Client: This site on a Nitrospira DUF4136 domain-containing protein mixes opposite charges, aromatic rings and small residues across a helix, strands and loops. What chemistry should a nanobody bring to it?

The target is: MNQALRFAWALAVLLCLSSGCTSTMTVEANGSRKTDQPLPPHVTFAVFPTTEVEKDLAFPAYARLVARKLTEQDYKETEPTVAKLGVYLAYGVREQAADVQTSVAQSPSSYTSGSGGTGGYGTTASSAPAAGFRRYVSQVVVVVADLPQSRAAGSVVELWRGQAQTAGPIKDLSALAPLLIEAAFRHFGDETPHTVRHTFSEEEISKLRESP

The starting nanobody is: EVQLVESGGGLVQAGDSLRLSCTASGRITSSSAIAWFRQAPGKEREFVSVIMRSIGLIDYADSVRGRFSISADSAKNTVYLQMNSLKPEDTAVYYCAVGGKIKRKDARLPSSYDHWGQGTQVTVSS

Modelled complex:
Amino acid sequence: MNQALRFAWALAVLLCLSSGCTSTMTVEANGSRKTDQPLPPHVTFAVFPTTEVEKDLAFPAYARLVARKLTEQDYKETEPTVAKLGVYLAYGVREQAADVQTSVAQSPSSYTSGSGGTGGYGTTASSAPAAGFRRYVSQVVVVVADLPQSRAAGSVVELWRGQAQTAGPIKDLSALAPLLIEAAFRHFGDETPHTVRHTFSEEEISKLRESP
Amino acid sequence: EVQLVESGGGLVQAGDSLRLSCTASGRITSSSAIAWFRQAPGKEREFVSVIMRSIGLIDYADSVRGRFSISADSAKNTVYLQMNSLKPEDTAVYYCAVGGKIKRKDARLPSSYDHWGQGTQVTVSS
């Protein structure tokens, strides 16, 4: 097979992703234990924003998704001042850097693109980004902390940290948060030696978005 | 750079209630420790209450526990002290103070706090 056929196949896949024609989504997630002690089972918790999201009007909705994941594992939500676990939620969307299109540009020219065809050439032209295409990275971070120890120390004492992220054309985090939170909580309390890829079908996506 | 303004003080009768407010300008986060202290004439400044929202820390002096309640409104950058069942011995100038991250055992110490308000007078008559 030649390069033209491989590029045609790649373009078809990109168009499907951008148009939403097939509906699997891939999320990368991991979990990290911050102590040798396991998470205490079935204790009380409260959900907290981090400083970055504490004034976000969407935070309560994401906090409810997080709280449901914990109650499904037999934890009980209670008041922040008496809770045993603090569950801290941070999230955001960033535009993916477009460093590929400019990093090979030659200095000098500008180059002398004369008939000398130097090429540095046409290869640099081929590295230009697809017109109008943009990708976003959406991420959720979940930190579980021991609140009694945190109050004694005057700072958050982490027990476990999880994260999930996905890249794609969607910049609206509210569309992705149910998937990101689900993927992060699949590793709840666990140490993952490597990032784990989670693929969600259309049915799974719809189900996660419908849950109140 | 942080400025604290107390309000809500006044003259009341024993058994009455008052609500003090402390509004902060500048950089206060949920990780800040925000406390109330009071100073009666001829006495040293004493701890009343503290809140640090980021770790769910609330504490009270024994003399006010059960009568006073501290709370926060992050949208207004304001901390409140609800004072119920006031007694003549509660008469004092009440100060709001803010500090960084503070251990629970250090939260009662005035030296743990970096910025102070000017104070508001509370007078409880018998």

Consultant: Every structure and binding effect we discuss is computed, not measured. Numbering runs sequentially along each chain, without an antibody scheme, and mutations are always in the binder.

Client: In CDR2, Ile55 rests against target Ser150, Arg151 and Gly154, and both it and Gly56 make backbone hydrogen bonds to that arginine. Any binding penalty from isoleucine 55 to serine with glycine 56 to tryptophan?

Consultant: Yes, a large predicted penalty. No reliable pose emerges, so lost packing and added bulk are only suspects.

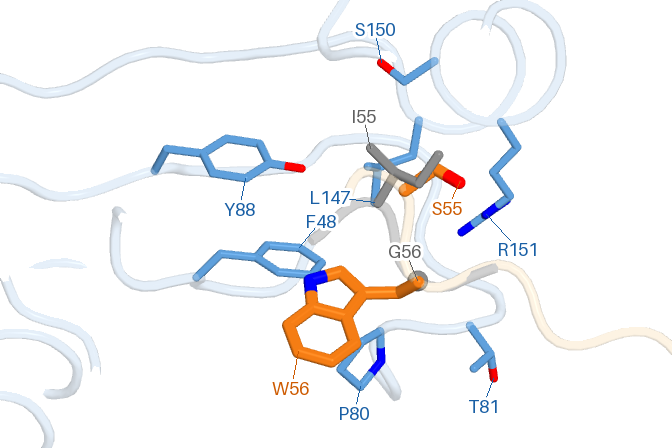
Isoleucine 55 to serine and glycine 56 to tryptophan on the earlier pose near target Phe48 and Arg151, with old side chains gray, new ones orange and target residues blue. The close-ups each come from a single predicted structure, whose polar contacts are dashed; the description keeps to bonds found in a majority of the models.

Client: Arg104 in CDR3 bonds backbone to backbone with target Arg151, bringing like charges close. How does arginine 104 to proline look, with glycine 56 to aspartate?

Consultant: Poor; predicted binding deteriorates sharply, and the placement is uncertain. Proline has no amide hydrogen and restricts the backbone, but either mutation could be responsible.

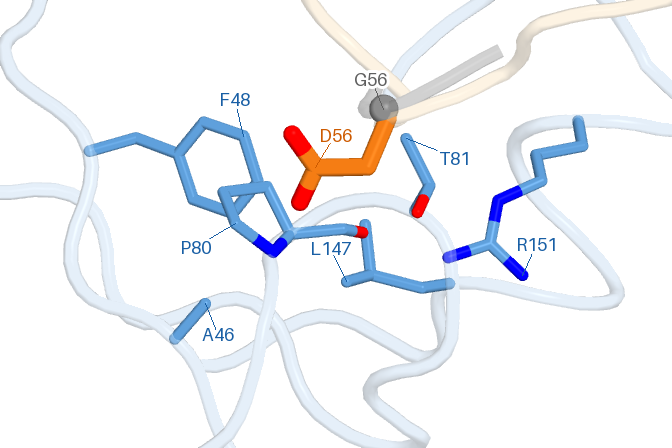
Glycine 56 to aspartate, overlaid on the earlier pose near target Phe48 and Arg151.

Client: In CDR2, Leu57 grazes target Arg151 and Ile58 leans on target Thr81. With leucine 57 to aspartate and isoleucine 58 to threonine, does binding drop?

Consultant: Yes, predicted binding drops steeply. Asp57 lies against the arginine, but Thr58 hardly reaches Thr81. Losing hydrophobic bulk may outweigh any charge attraction.

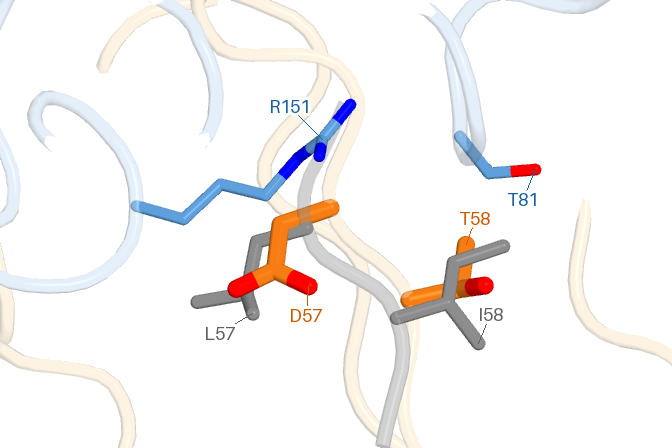
Leucine 57 to aspartate and isoleucine 58 to threonine, with target Thr81 and Arg151.

Client: Lys103 in CDR3 contacts target Ala153. How does lysine 103 to serine, with glycine 56 to tyrosine, alter recognition?

Consultant: Modelled recognition worsens greatly, leaving no dependable pose to explain why.

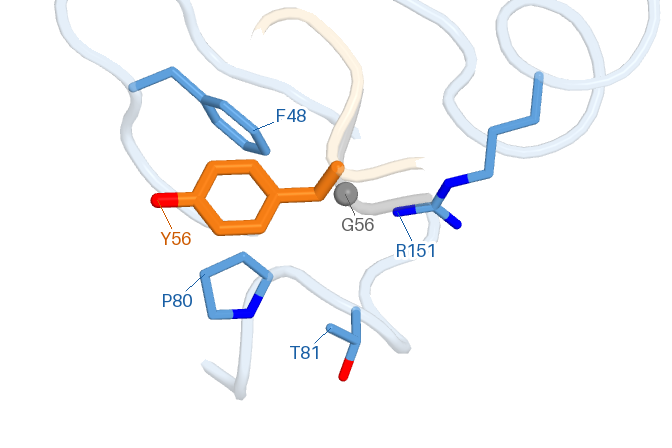
Glycine 56 to tyrosine, with target Phe48, Pro80, Thr81 and Arg151.

Client: Ser54 in CDR2 bonds through its backbone to target Tyr88. What is the impact of serine 54 to glycine with glycine 56 to glutamine?

Consultant: Strongly negative, by prediction. Both backbone bonds survive, Gln56 meets target Phe48, and binder Arg53 forms a salt bridge with target Glu54. But binder Ser30 loses its hydrogen bond to that glutamate, and Ile58 leaves target Thr81. A side chain at 56 may disturb how the loops sit.

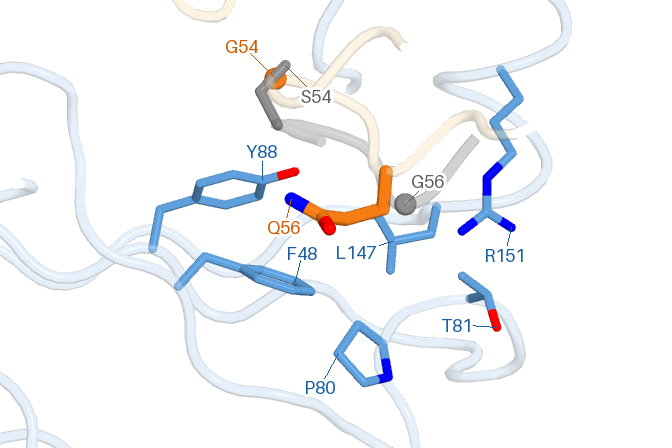
Serine 54 to glycine and glycine 56 to glutamine, with target Phe48, Tyr88 and Arg151.

Client: Ile102 in CDR3 skims target Gly154. Does isoleucine 102 to valine leave binding intact, alongside isoleucine 55 to valine and arginine 104 to lysine?

Consultant: No, predicted binding is badly impaired, with no trustworthy pose. The shorter Val55 may pack less well, though nothing isolates it.

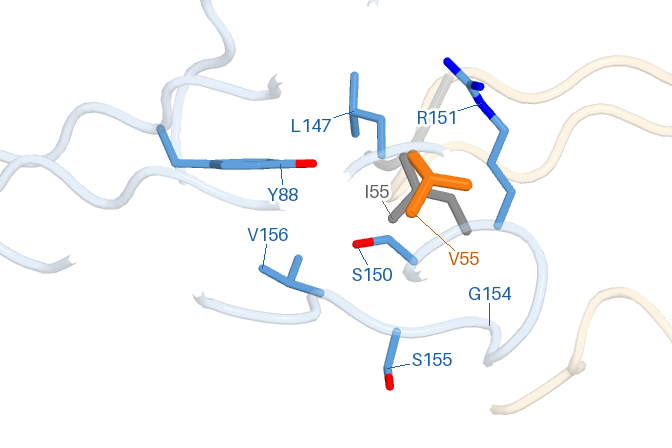
Isoleucine 55 to valine, overlaid on the earlier pose near target Ser150, Arg151 and Gly154.

Client: Any penalty from leucine 57 to isoleucine and arginine 104 to lysine, both beside target Arg151?

Consultant: Yes, a heavy computed one, and the pose is unresolved. Lysine keeps the positive charge, but contacts cannot explain the decline. The starting sequence remains the working design.

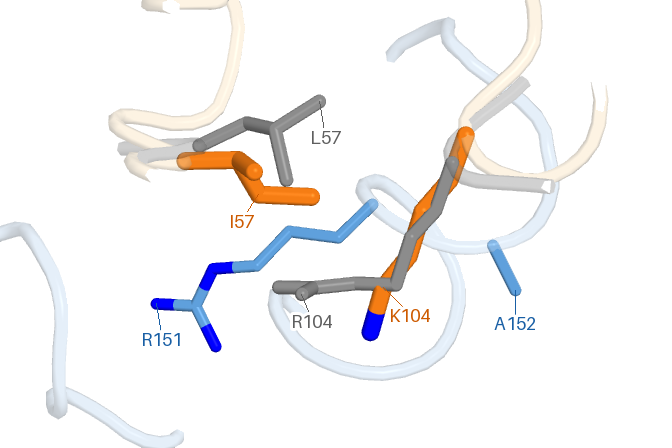
Leucine 57 to isoleucine and arginine 104 to lysine, overlaid on the earlier pose near target Arg151 and Ala152.

Client: Met52 in CDR2 brushes target Gly154. How does methionine 52 to glutamine look, with arginine 104 to glutamine?

Consultant: Promising: predicted binding improves, and this becomes the working design. Gln52 hydrogen-bonds to the backbone of Gly154, Gln104 keeps the backbone bond with target Arg151, and binder Ile55 and Lys101 settle against target Ser155. Relieved charge repulsion, the new bond or both could account for it.

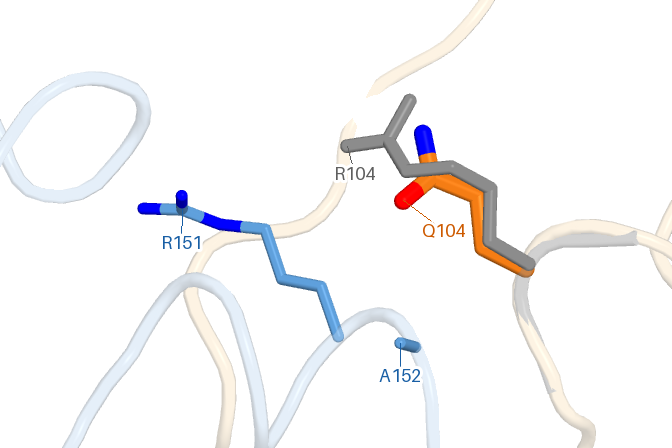
Arginine 104 to glutamine, with target Arg151 and Ala152.

Client: Take lysine 101 to asparagine and isoleucine 102 to arginine, at those CDR3 contacts with target Ser155 and Gly154. Does binding drop?

Consultant: Yes, it is predicted to drop. Asn101 has no stable contact and Arg102 only grazes the target. The pose shifts, trading hydrogen bonds from binder Ser30, Gln52 and Ser54 for new contacts that apparently compensate poorly.

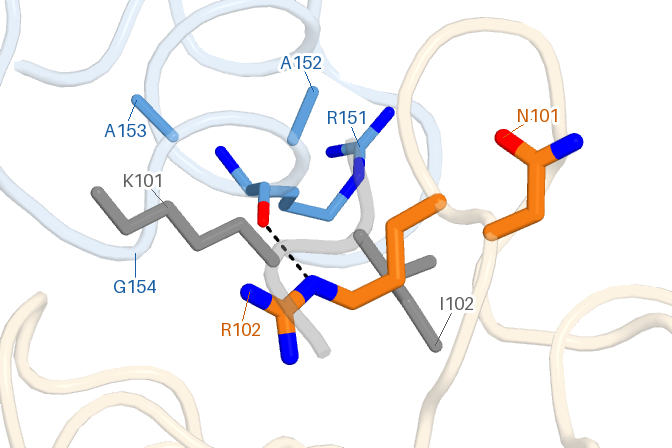
Lysine 101 to asparagine and isoleucine 102 to arginine near target Ala153 and Gly154, with the old binder overlaid on the new pose.

Client: Ile28 in CDR1 has no lasting target contact. How does isoleucine 28 to threonine, again with lysine 101 to asparagine, alter recognition?

Consultant: Modelled recognition is about unchanged, and neither is kept. Asn101 merely skims target Gly154 and Ser155, suggesting the lysine's packing is dispensable.

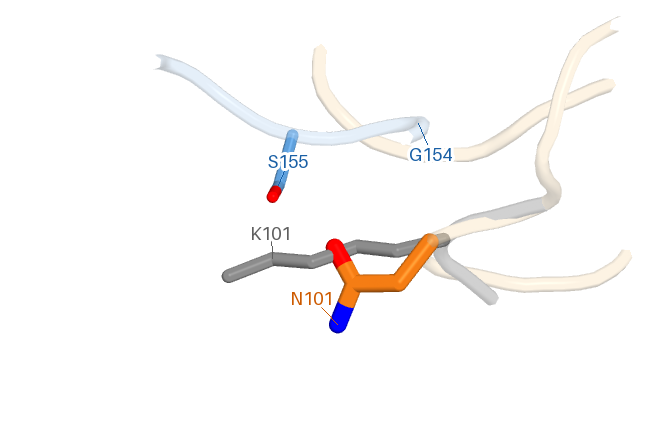
Lysine 101 to asparagine, with target Gly154 and Ser155.

Client: How would you describe serine 54 to phenylalanine, beside target Tyr88, with isoleucine 102 to threonine, beside target Gly154?

Consultant: Negative for predicted binding. Phe54 covers target Thr50, Thr51, Tyr88 and Val156, while Thr102 stays marginal. However, binder Gln52 loses its bond and the packing on target Ser155 disappears, so the ring may displace its neighbours.

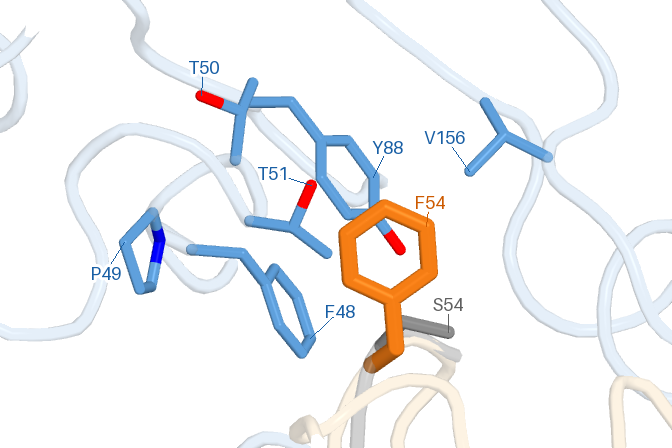
Serine 54 to phenylalanine, with target Thr50, Thr51, Tyr88 and Val156.

Client: Do glycine 56 to lysine and leucine 57 to alanine, both at target Arg151, leave binding intact?

Consultant: No, they severely impair computed binding. Lys56 reaches target Phe48 and Pro80, and Ala57 meets the arginine. As with Gln56, binder Arg53 gains its salt bridge while Ser30 and Ile58 lose contacts, suggesting a similar disturbance.

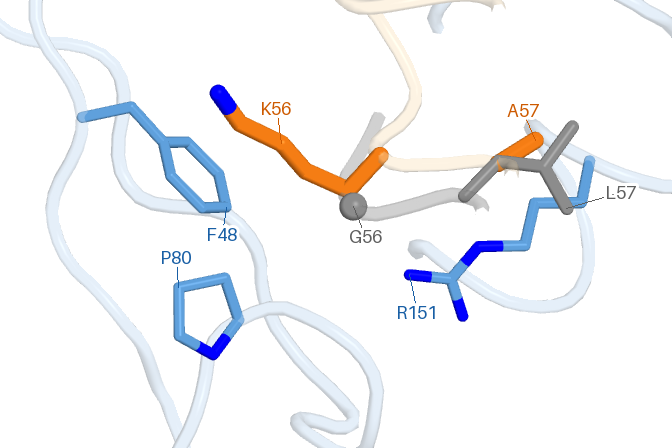
Glycine 56 to lysine and leucine 57 to alanine, with target Phe48, Pro80 and Arg151.

Client: In CDR1, Arg27 has no steady partner and Ser30 bonds to target Glu54. Any penalty from arginine 27 to tyrosine and serine 30 to threonine, plus isoleucine 55 to threonine at the target helix?

Consultant: Yes, a large one is predicted, without a credible pose. Position 55 may again need more hydrophobic bulk, but the other mutations could contribute.

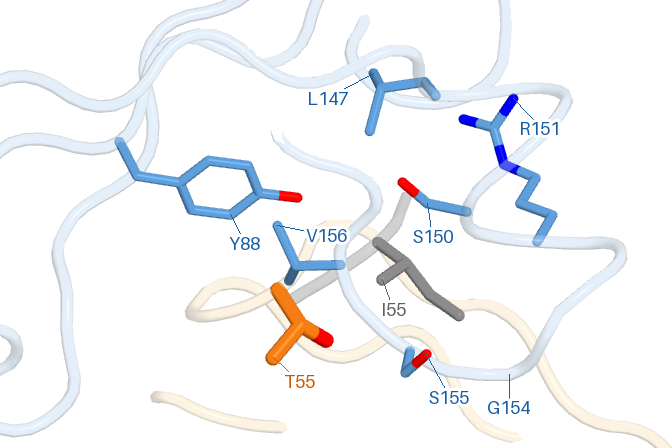
Isoleucine 55 to threonine, with target Ser150, Arg151, Gly154 and Ser155.

Client: How do serine 54 to alanine and isoleucine 58 to glutamine look, at target Tyr88 and Thr81?

Consultant: Unremarkable, with predicted binding about the same, so the working design stands. Ala54 retains the backbone bond, which needs no hydroxyl, and Gln58 seems long enough to preserve the packing.

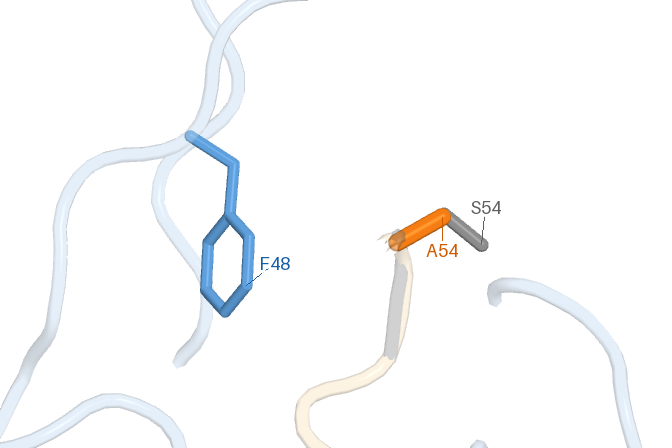
Serine 54 to alanine, with target Phe48.

Client: Judge glycine 56 to tyrosine and lysine 103 to serine, at target Arg151 and Ala153, on the present working design. Does binding drop?

Consultant: Yes, sharply in the prediction. Tyr56 contacts target Phe48, Pro80 and Thr81, while Ser103 makes only glancing contact. Binder Ser30 swaps a bond from target Glu54 to Thr51, and binder Arg53 pairs with the glutamate. Bulk at 56 again appears to reseat the binder.

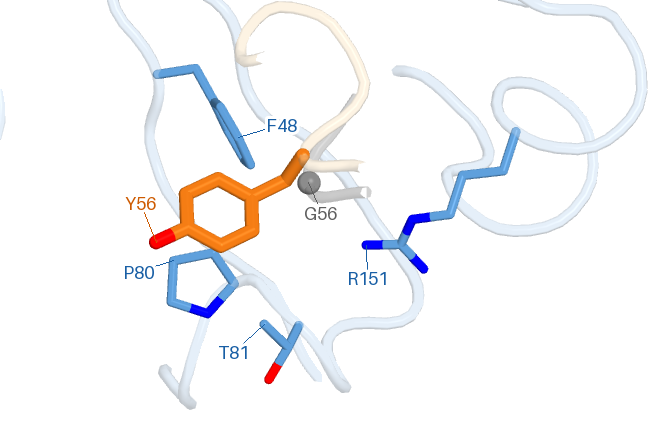
Glycine 56 to tyrosine, with target Phe48, Pro80, Thr81 and Arg151.

Client: Arg27 is still unpartnered, and Ile55 lies along target Ser150, Arg151, Gly154 and Ser155. How do arginine 27 to glutamate and isoleucine 55 to leucine alter recognition?

Consultant: Modelled recognition improves, and both join the working design. Glu27 forms a salt bridge with target Lys55. Binder Leu55 reaches target Val156 in place of Ser155, and binder Lys103 and Gln104 add packing on the helix, although Gln52 loses its bond. Charge pairing and better fit may both help.

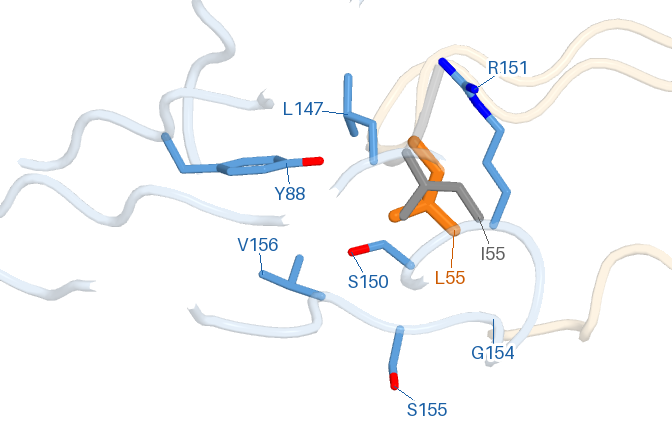
Isoleucine 55 to leucine, with target Ser150, Arg151, Gly154 and Val156.

Client: Ser31 in CDR1 just reaches target Thr51. What is the impact of serine 31 to threonine with glycine 56 to asparagine?

Consultant: Very negative, the prediction says. Thr31 has no steady contact, and Asn56 meets target Phe48 and Pro80. The binder's Arg53 bridge returns while Ile58 leaves target Thr81, hinting that even this modest side chain is too large.

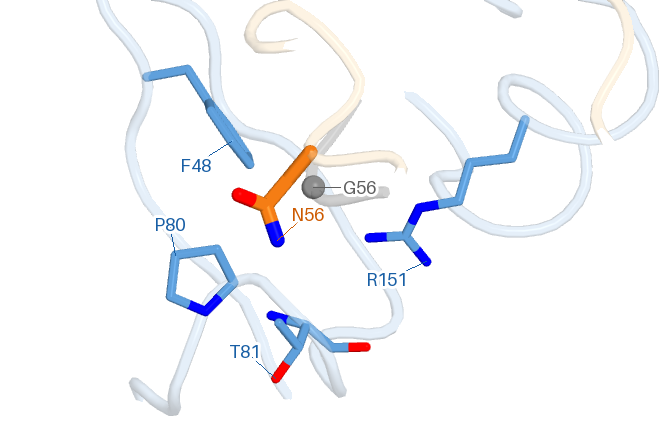
Glycine 56 to asparagine, with target Phe48, Pro80, Thr81 and Arg151.

Client: Neighbouring Ser32 has no stable contact, and Lys101 now only brushes target Gly154 and Ser155. Do serine 31 to alanine, serine 32 to histidine and lysine 101 to arginine leave binding intact?

Consultant: Yes, and predicted binding improves, so all are kept. Their contacts are essentially unchanged and do not explain the gain.

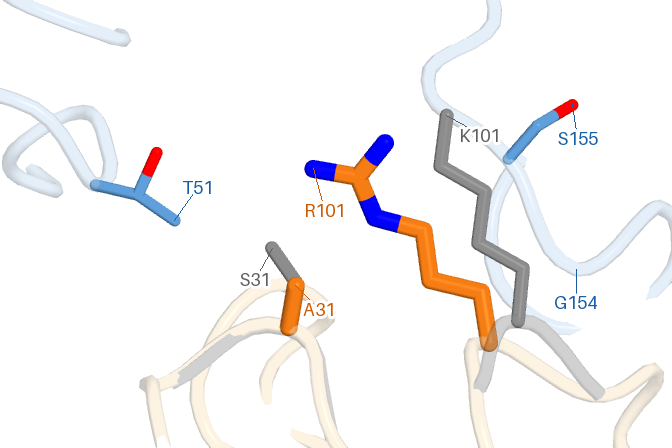
Serine 31 to alanine and lysine 101 to arginine, with target Thr51, Gly154 and Ser155.

Client: Which variant is best overall?

Consultant: That last one, carrying Glu27, Ala31, His32, Gln52, Leu55, Arg101 and Gln104. It is predicted to bind far better than the start, with a confidently modelled interface.

Its sequence is: EVQLVESGGGLVQAGDSLRLSCTASGEITSAHAIAWFRQAPGKEREFVSVIQRSLGLIDYADSVRGRFSISADSAKNTVYLQMNSLKPEDTAVYYCAVGGRIKQKDARLPSSYDHWGQGTQVTVSS

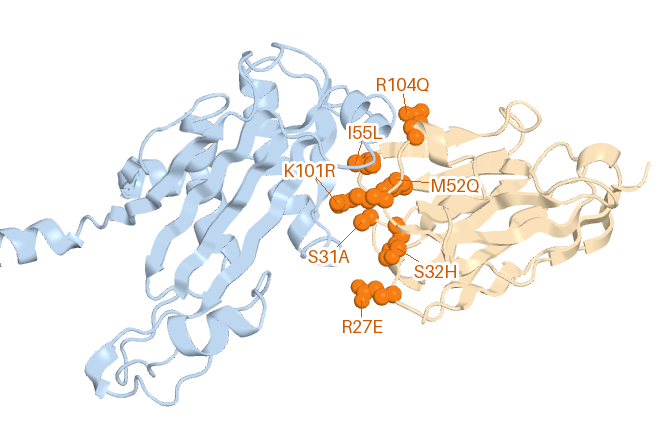
The final complex, with the target pale blue, the binder pale orange and side chains that differ from the start as orange spheres.

Client: So what does this target want from a binder?

Consultant: The predictions favor an interface centred on target Arg151, bonded by the backbones of binder residues 55, 56 and 104. They prefer leucine at 55, glycine at 56 and neutral glutamine at 104. Around that core, they favor an acid at 27 facing target Lys55, serine at 30 for target Glu54, a small residue at 54 by target Tyr88, and enough length at 58 and 103 to reach target Thr81 and Ala153.

They argue against side chains at 56, smaller residues at 55, and positive charge or proline at 104. Because the mutations come in groups, each preference is an inference. Be wary of extra packing that costs existing contacts.